# Mutations in a nanobody modelled against a HicB antitoxin

The target is a type II toxin-antitoxin HicB family antitoxin from Campylobacter cuniculorum.

Target sequence: MKKGQKYYTSLPYKMIVQKIEKSKYNEEEFVAFYKEYPKITGIGKSEVKAITELKKAFKEFIEQCLKNNVEIKEPILKEKKVKVMILMRQNTLKRIGEKVSNRSKFLDLAANYILDRGINLETD

Starting nanobody, numbered sequentially along the chain: QVQLQESGGGLVQAGGSLRLSCAVSGILFSYSVMYWYRQAPGKQRELVAIIRSLGRTKYADSAKGRFTISRDNTKNTVYLQMDNLKPEDTAVYYCNALEGAYHYWGQGTQVTVSS

Here is the predicted structure of the unmutated complex.
Amino acid sequence: MKKGQKYYTSLPYKMIVQKIEKSKYNEEEFVAFYKEYPKITGIGKSEVKAITELKKAFKEFIEQCLKNNVEIKEPILKEKKVKVMILMRQNTLKRIGEKVSNRSKFLDLAANYILDRGINLETD
Amino acid sequence: QVQLQESGGGLVQAGGSLRLSCAVSGILFSYSVMYWYRQAPGKQRELVAIIRSLGRTKYADSAKGRFTISRDNTKNTVYLQMDNLKPEDTAVYYCNALEGAYHYWGQGTQVTVSS
Repeated sequence: MKKGQKYYTSLPYKMIVQKIEKSKYNEEEFVAFYKEYPKITGIGKSEVKAITELKKAFKEFIEQCLKNNVEIKEPILKEKKVKVMILMRQNTLKRIGEKVSNRSKFLDLAANYILDRGINLETD
Repeated sequence: QVQLQESGGGLVQAGGSLRLSCAVSGILFSYSVMYWYRQAPGKQRELVAIIRSLGRTKYADSAKGRFTISRDNTKNTVYLQMDNLKPEDTAVYYCNALEGAYHYWGQGTQVTVSS
């Protein structure tokens, strides 16, 4: 399927909102931008107004890119890691530790190796 | 890196007009916030005009009704049209771009208005 406007505007671009120094001639106090597109900016007297302007500008940017077949950079997603408690035989942990320094990474890789290949393990 | 280059300054008689240009590097320029500032001899740099990412403009009181900021996205260029110039408009005019929270400055262009 071709990626459209809704696809890109729903991606988790990292938004940064900062206060900018007010000057006697500039009443706008906030800037909003996406880390991946810092040249696309919104400014405003409040964070909400800066964010609103940014979102409108980004939507128009996406529309123009799609119209002109210009590639749109997607955010780099890091998968979330969660802490879980599991029971494992002490000797198994020892054997893992002798082989690798990062036990959690080893277990994650090994699990995905099994899952990706559809290997059926006897768990009962 | 953003780079800015102003041009179009010069000497003009009071009541005259000038159009300043600011060429900006970068394909994504169309959605940035751009500013014109000026600095007269012995004075602090002051804001003249803003053009926002959606094209809305704002002017300092001293520029309202006489100056017009505009943008040509096909040329990555911001303009300041200055009409009905006065000797007190004599200054170095600076273009400024906002990228993220950081302001980038040009080298400036001299505008001199003779009486």

All structures and effects on binding described here are computational predictions, not measurements.

1. The first candidate combines Y35H, R52H, S53Y and G100T, and predicted binding is greatly reduced from that of the starting design, which remains the reference. No reliable pose emerges. In the reference, R52 in CDR2 forms salt bridges with target E28 and E53, while S53 and G100 hydrogen-bond to the target backbone. Histidine lacks arginine's reach, and larger residues may crowd those close backbone approaches.

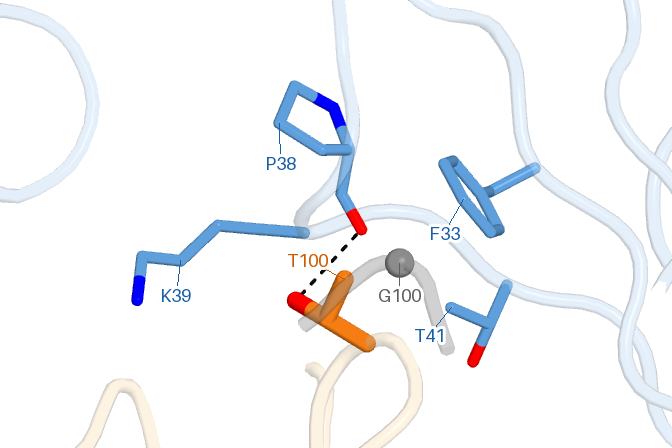
G100T near target F33, P38, K39 and T41, with the old side chain gray, the new one orange and target residues blue. Only one of the repeated predictions is pictured each time, with dashes for its possible hydrogen bonds; the description keeps to bonds found in a majority of the models.

2. With S30R and H103R, the modelled interaction gets stronger. Neither original residue has a steady contact. R30 in CDR1 now pairs with target E60 and lies against Q64, its long, positive side chain suiting this acidic spot on a helix. R103 in CDR3 only grazes target I20, and nearby L98, G100 and A101 gain contacts with target T41 and F33. The candidate becomes the reference.

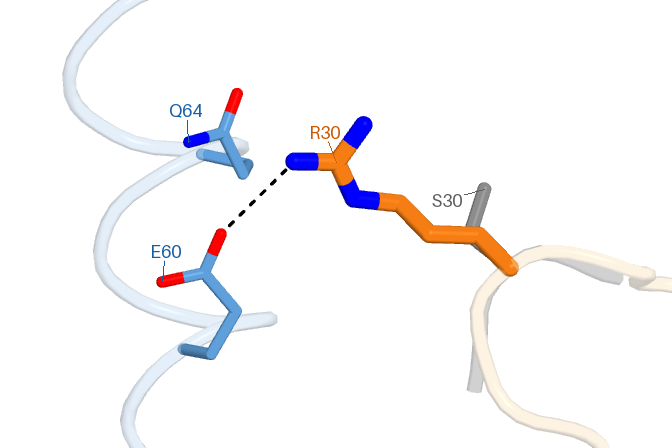
S30R with target E60 and Q64.

3. Predicted affinity falls sharply with R52T, R56T, A101G and R103H, and the model cannot place the binder reliably. The CDR2 arginines that pair with target E28 and E53 disappear together, as does the methyl group that A101 rests on target F33. Either loss could contribute.

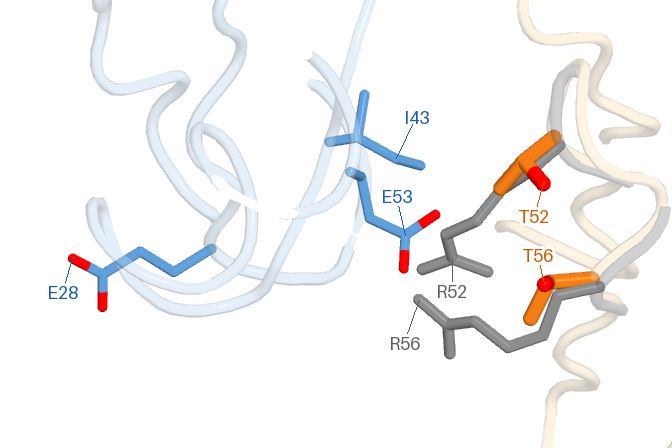
R52T and R56T with target E28, I43 and E53.

4. The combination S32Y, E99D and A101I is predicted to be strongly deleterious. Y32 reaches target K39, and D99 gains a salt bridge to it. However, I101 lies against target Q18 instead of F33, and binder Y31 loses its backbone hydrogen bond to target T41. The new charge pair apparently cannot compensate for the altered fit.

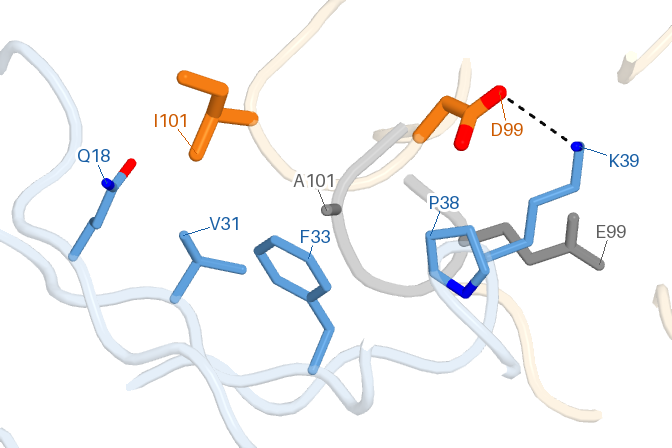
E99D and A101I with target Q18, F33 and K39, the old binder laid onto the new pose.

5. L28F, S32D, L54R and G100A together make the modelled interaction much weaker. L54 packs against target K56, A57 and E60, whereas R54 pairs with E53 but brings its positive charge close to K56. D32 gains a hydrogen bond to target T41, while A100 trades the glycine's bond to T41 for one to P38. The pose shifts, and binder R30 loses its salt bridge.

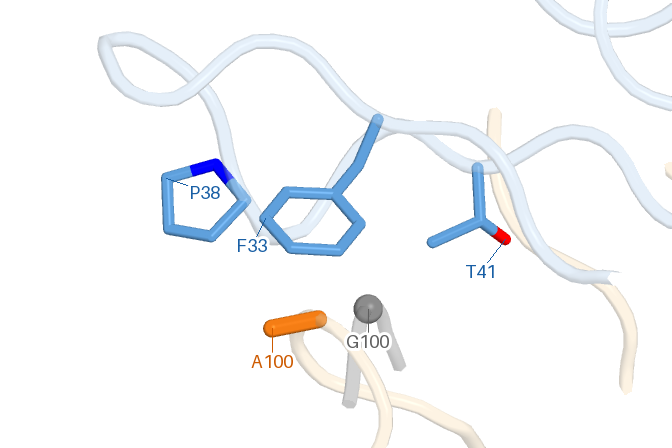
G100A with target F33, P38 and T41.

6. For L28F, R52T and A101P, predicted binding is improved. F28 keeps the leucine's contact with target K39, and its larger ring also reaches F61. T52 still packs against target I43, while binder R56 takes over the salt bridge to E28, which may explain why R52T is tolerated here but not in candidate 3. P101 stays on target F33 and may stiffen CDR3. This is the new reference.

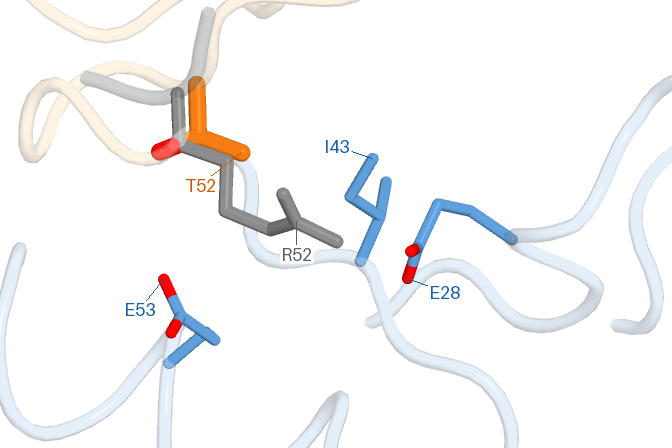
R52T with target E28, I43 and E53.

7. L54N, L98E and P101E bring a large drop in predicted affinity, with no dependable pose. Each replaces a nonpolar residue that packs on the target: L54 on E53, K56 and A57, L98 on V31 and T41, and P101 on F33. Burying polar or charged groups there probably costs hydration without supplying suitable partners.

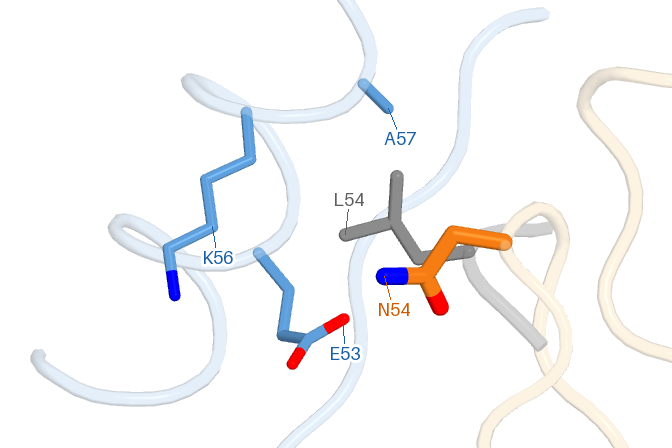
L54N with target E53, K56 and A57, the variant laid onto the reference pose.

8. R56T with Y102T is predicted to be roughly neutral, and the reference stands. Position 102 has no steady contact either way. T56 gives up the arginine's salt bridges to target E28 and E53 and its hydrogen bond to the I43 backbone. The contacts do not explain why this costs so little, although exposed charge pairs often yield little net energy.

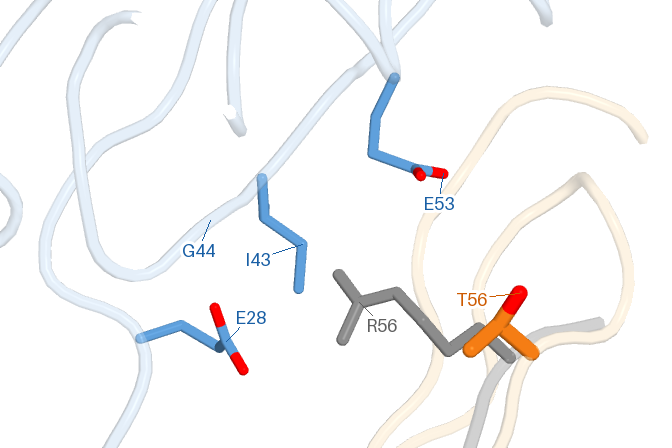
R56T with target E28, I43, G44 and E53.

9. With R30E, L54F and L98D, predicted binding is severely reduced, and no trustworthy complex forms. E30 puts a negative charge where arginine pairs with target E60, and D98 puts another where leucine covers target V31. F54 also adds bulk beside the target helix. The effects cannot be separated.

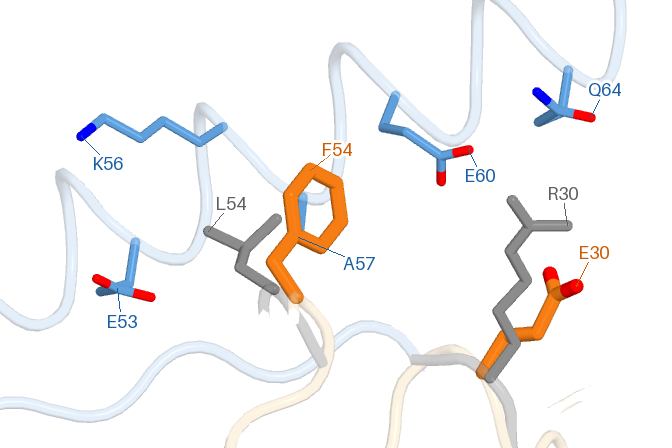
L54F and R30E with target E53, K56, A57, E60 and Q64, the variant laid onto the reference pose.

10. R30A, Y31W and Y59N leave predicted binding essentially unchanged, so none is adopted. A30 loses the contacts with target E60 and Q64. W31 lacks the tyrosine's hydrogen bond to E60, but keeps the backbone bond to target T41 and packs on I40, E60, F61 and now A57. Position 59 has no steady contact. Either the larger ring offsets the losses, or those polar contacts matter little.

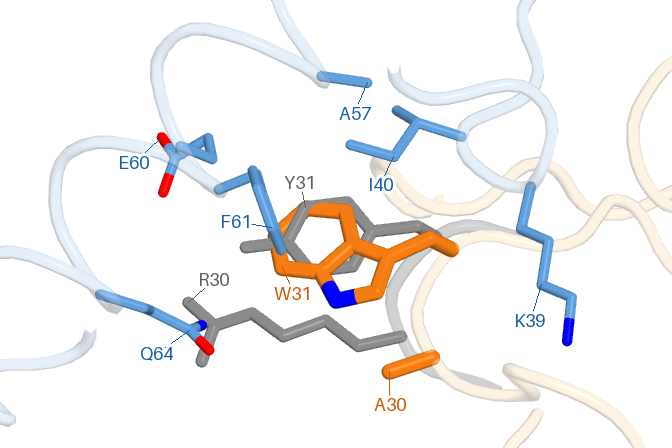
Y31W and R30A with target I40, A57, E60, F61 and Q64.

11. The modelled interaction gets weaker with L54V and R56T. The shorter V54 retains target K56 and A57 but loses E53, and T56 offers a hydrogen bond to E53 in place of the arginine's salt bridges. Since R56T is tolerated in candidate 8, the cost may come from valine or from shortening both side chains at once.

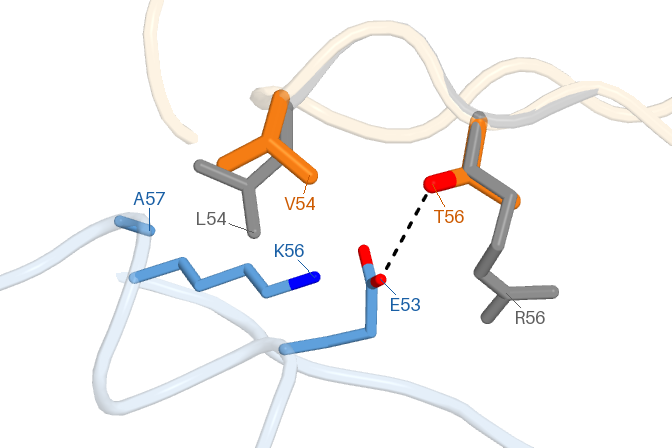
L54V and R56T with target E53, K56 and A57, the old binder laid onto the new pose.

12. Predicted affinity rises with L54V, T57I, K58E and Y102T. In CDR2, K58 sits close to the like charge of target K45, and E58 turns that repulsion into a salt bridge. This is a plausible source of the gain, though it is not tested alone. With binder R56 retained, V54 packs on target E53, K56 and A57, and T52 gains a hydrogen bond to E53. I57 and T102 have no steady contacts. All four mutations pass into the reference.

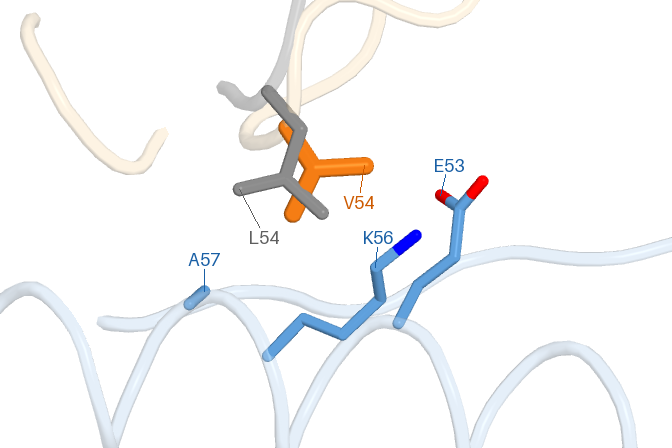
L54V with target E53, K56 and A57.

13. G100L and R103Y are predicted to be highly deleterious. Y103 gains packing on target I20 and K22 and a hydrogen bond to E29. L100 reaches target V31 and F33, but the glycine's backbone bond to T41 is gone, as are the contacts of binder L98 and P101. The added side chain seems to displace its neighbours.

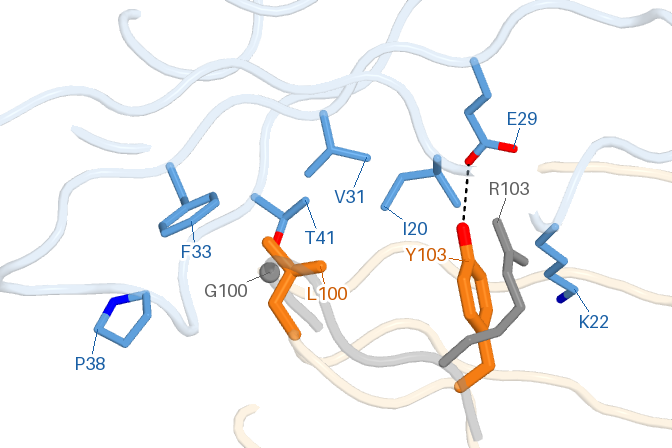
G100L and R103Y with target I20, K22, E29, V31, F33 and T41.

14. Y31I, S53T and E99P greatly reduce predicted binding and leave the pose uncertain. Isoleucine is unlikely to match the reach of Y31 across target I40, A57, E60 and F61. T53 adds a methyl group where serine bonds to the target T41 backbone, and P99 constrains CDR3 where glutamate lies against target K39.

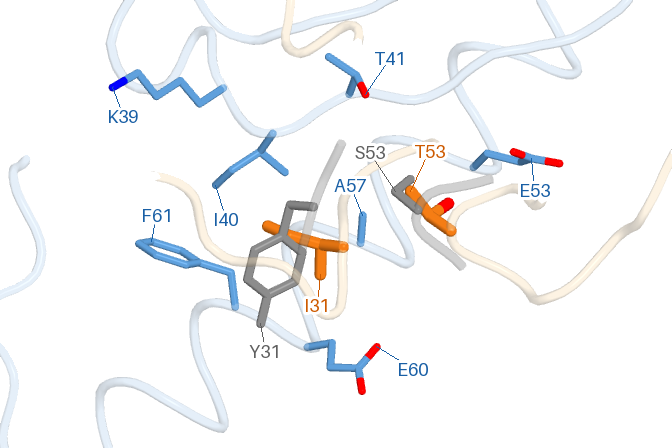
Y31I and S53T with target I40, T41, A57, E60 and F61.

15. With T52Y, L98N and G100M, the modelled interaction becomes far weaker, and no convincing pose is found. Tyrosine may be too broad for the threonine's place against target I43 and E53. N98 puts a polar group where leucine covers target V31, and M100 adds bulk where the binder backbone meets target T41.

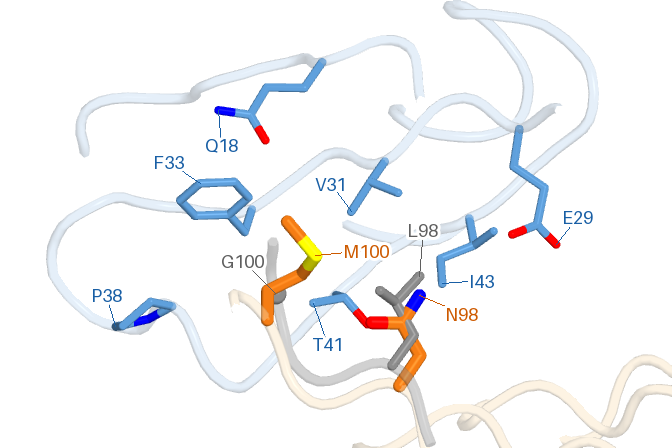
G100M and L98N with target V31, F33, T41 and I43.

16. F28L, R30S, T52R and P101A restore starting residues, and predicted affinity falls steeply. L28 misses target F61, S30 reaches neither E60 nor Q64, and A101 only brushes Q18 and F33. R52 bonds to the target I43 backbone but forms no salt bridge, and binder S53 loses its bond to target T41. The reversal supports the earlier mutations as a group.

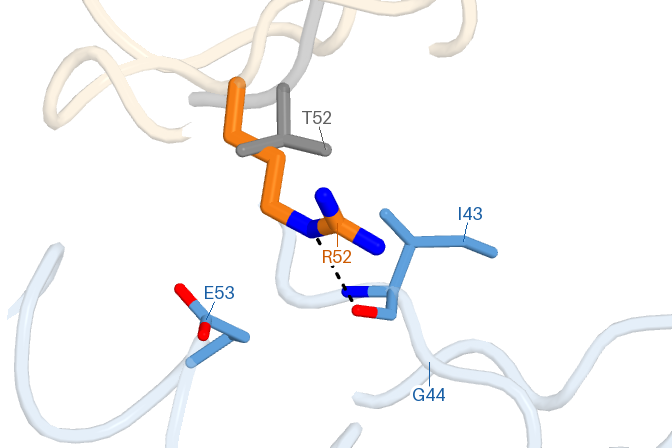
T52R with target I43, G44 and E53.

17. Predicted binding is much reduced by T52I, R56L and P101Q, with no reliable placement of the binder. I52 and L56 cannot supply the hydrogen bond and salt bridge that T52 and R56 make with target E53, possibly leaving its charge against nonpolar groups. Q101 also replaces the compact ring on target F33 with a flexible, polar chain.

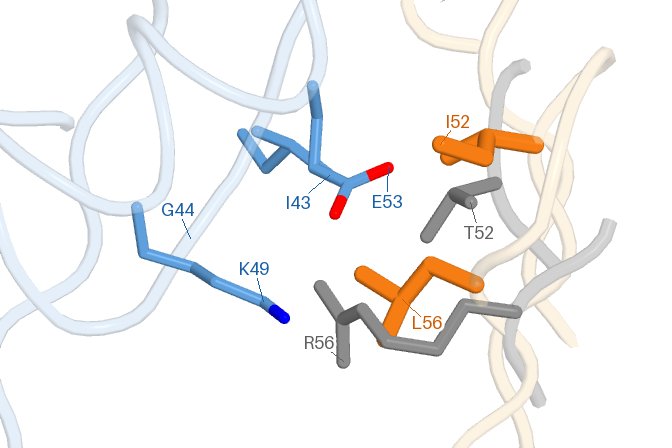
R56L and T52I with target I43, G44, K49 and E53.

18. F28I, S32N and R103H weaken the modelled interaction, and the reference is kept. I28 holds target K39 but falls short of F61, while N32 and H103 make only glancing contacts. Binder T52 and R56 also lose their packing on target E53. The missing aromatic contact is a reasonable, though unproven, cause.

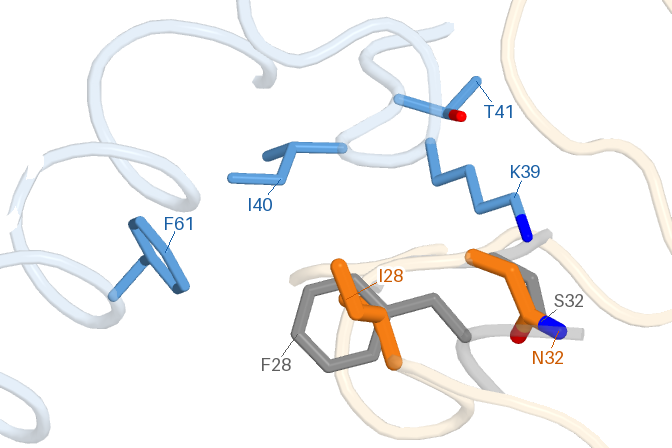
F28I and S32N with target K39, I40, T41 and F61.

Candidate 12 is the best design overall, with a confidently modelled interface and predicted binding greatly improved over the start. It carries L28F, S30R, R52T, L54V, T57I, K58E, A101P, Y102T and H103R.

Final sequence: QVQLQESGGGLVQAGGSLRLSCAVSGIFFRYSVMYWYRQAPGKQRELVAIITSVGRIEYADSAKGRFTISRDNTKNTVYLQMDNLKPEDTAVYYCNALEGPTRYWGQGTQVTVSS

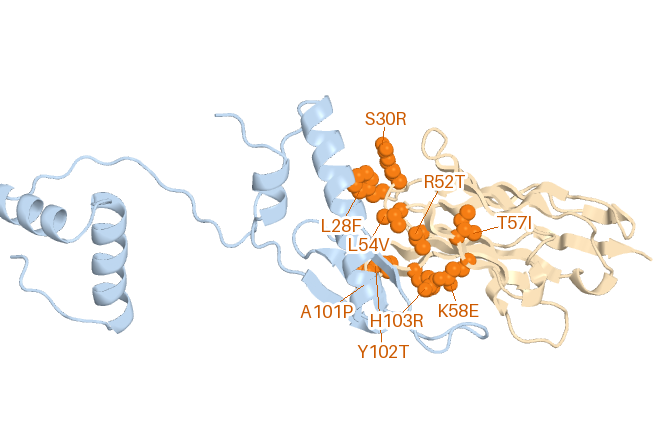
The final complex, with the target pale blue, the binder pale orange and side chains that differ from the start as orange spheres.

Because every candidate carries several mutations, preferences at single positions remain inferences. In CDR1, the predictions favor aromatic residues against the target's I40 and F61 region: phenylalanine at 28, and tyrosine or tryptophan at 31. Arginine at 30 complements target E60, although it can be spared when 31 is tryptophan.

In CDR2, they favor a small polar residue at 52 beside target I43 and E53, serine at 53, and valine or leucine at 54 against the target helix. Glutamate at 58 suits target K45. Arginine at 56 suits target E53, and threonine is tolerated there when 54 is leucine.

In CDR3, the predictions favor leucine at 98 on target V31, glycine at 100 and proline at 101 on target F33. They disfavor polar or charged replacements at 98 and 101, like charges facing target E60, K45 or K56, and any of the side chains tried at 100. New contacts are not expected to help if they disturb the hydrogen bonds that binder Y31, S53 and G100 make with target T41.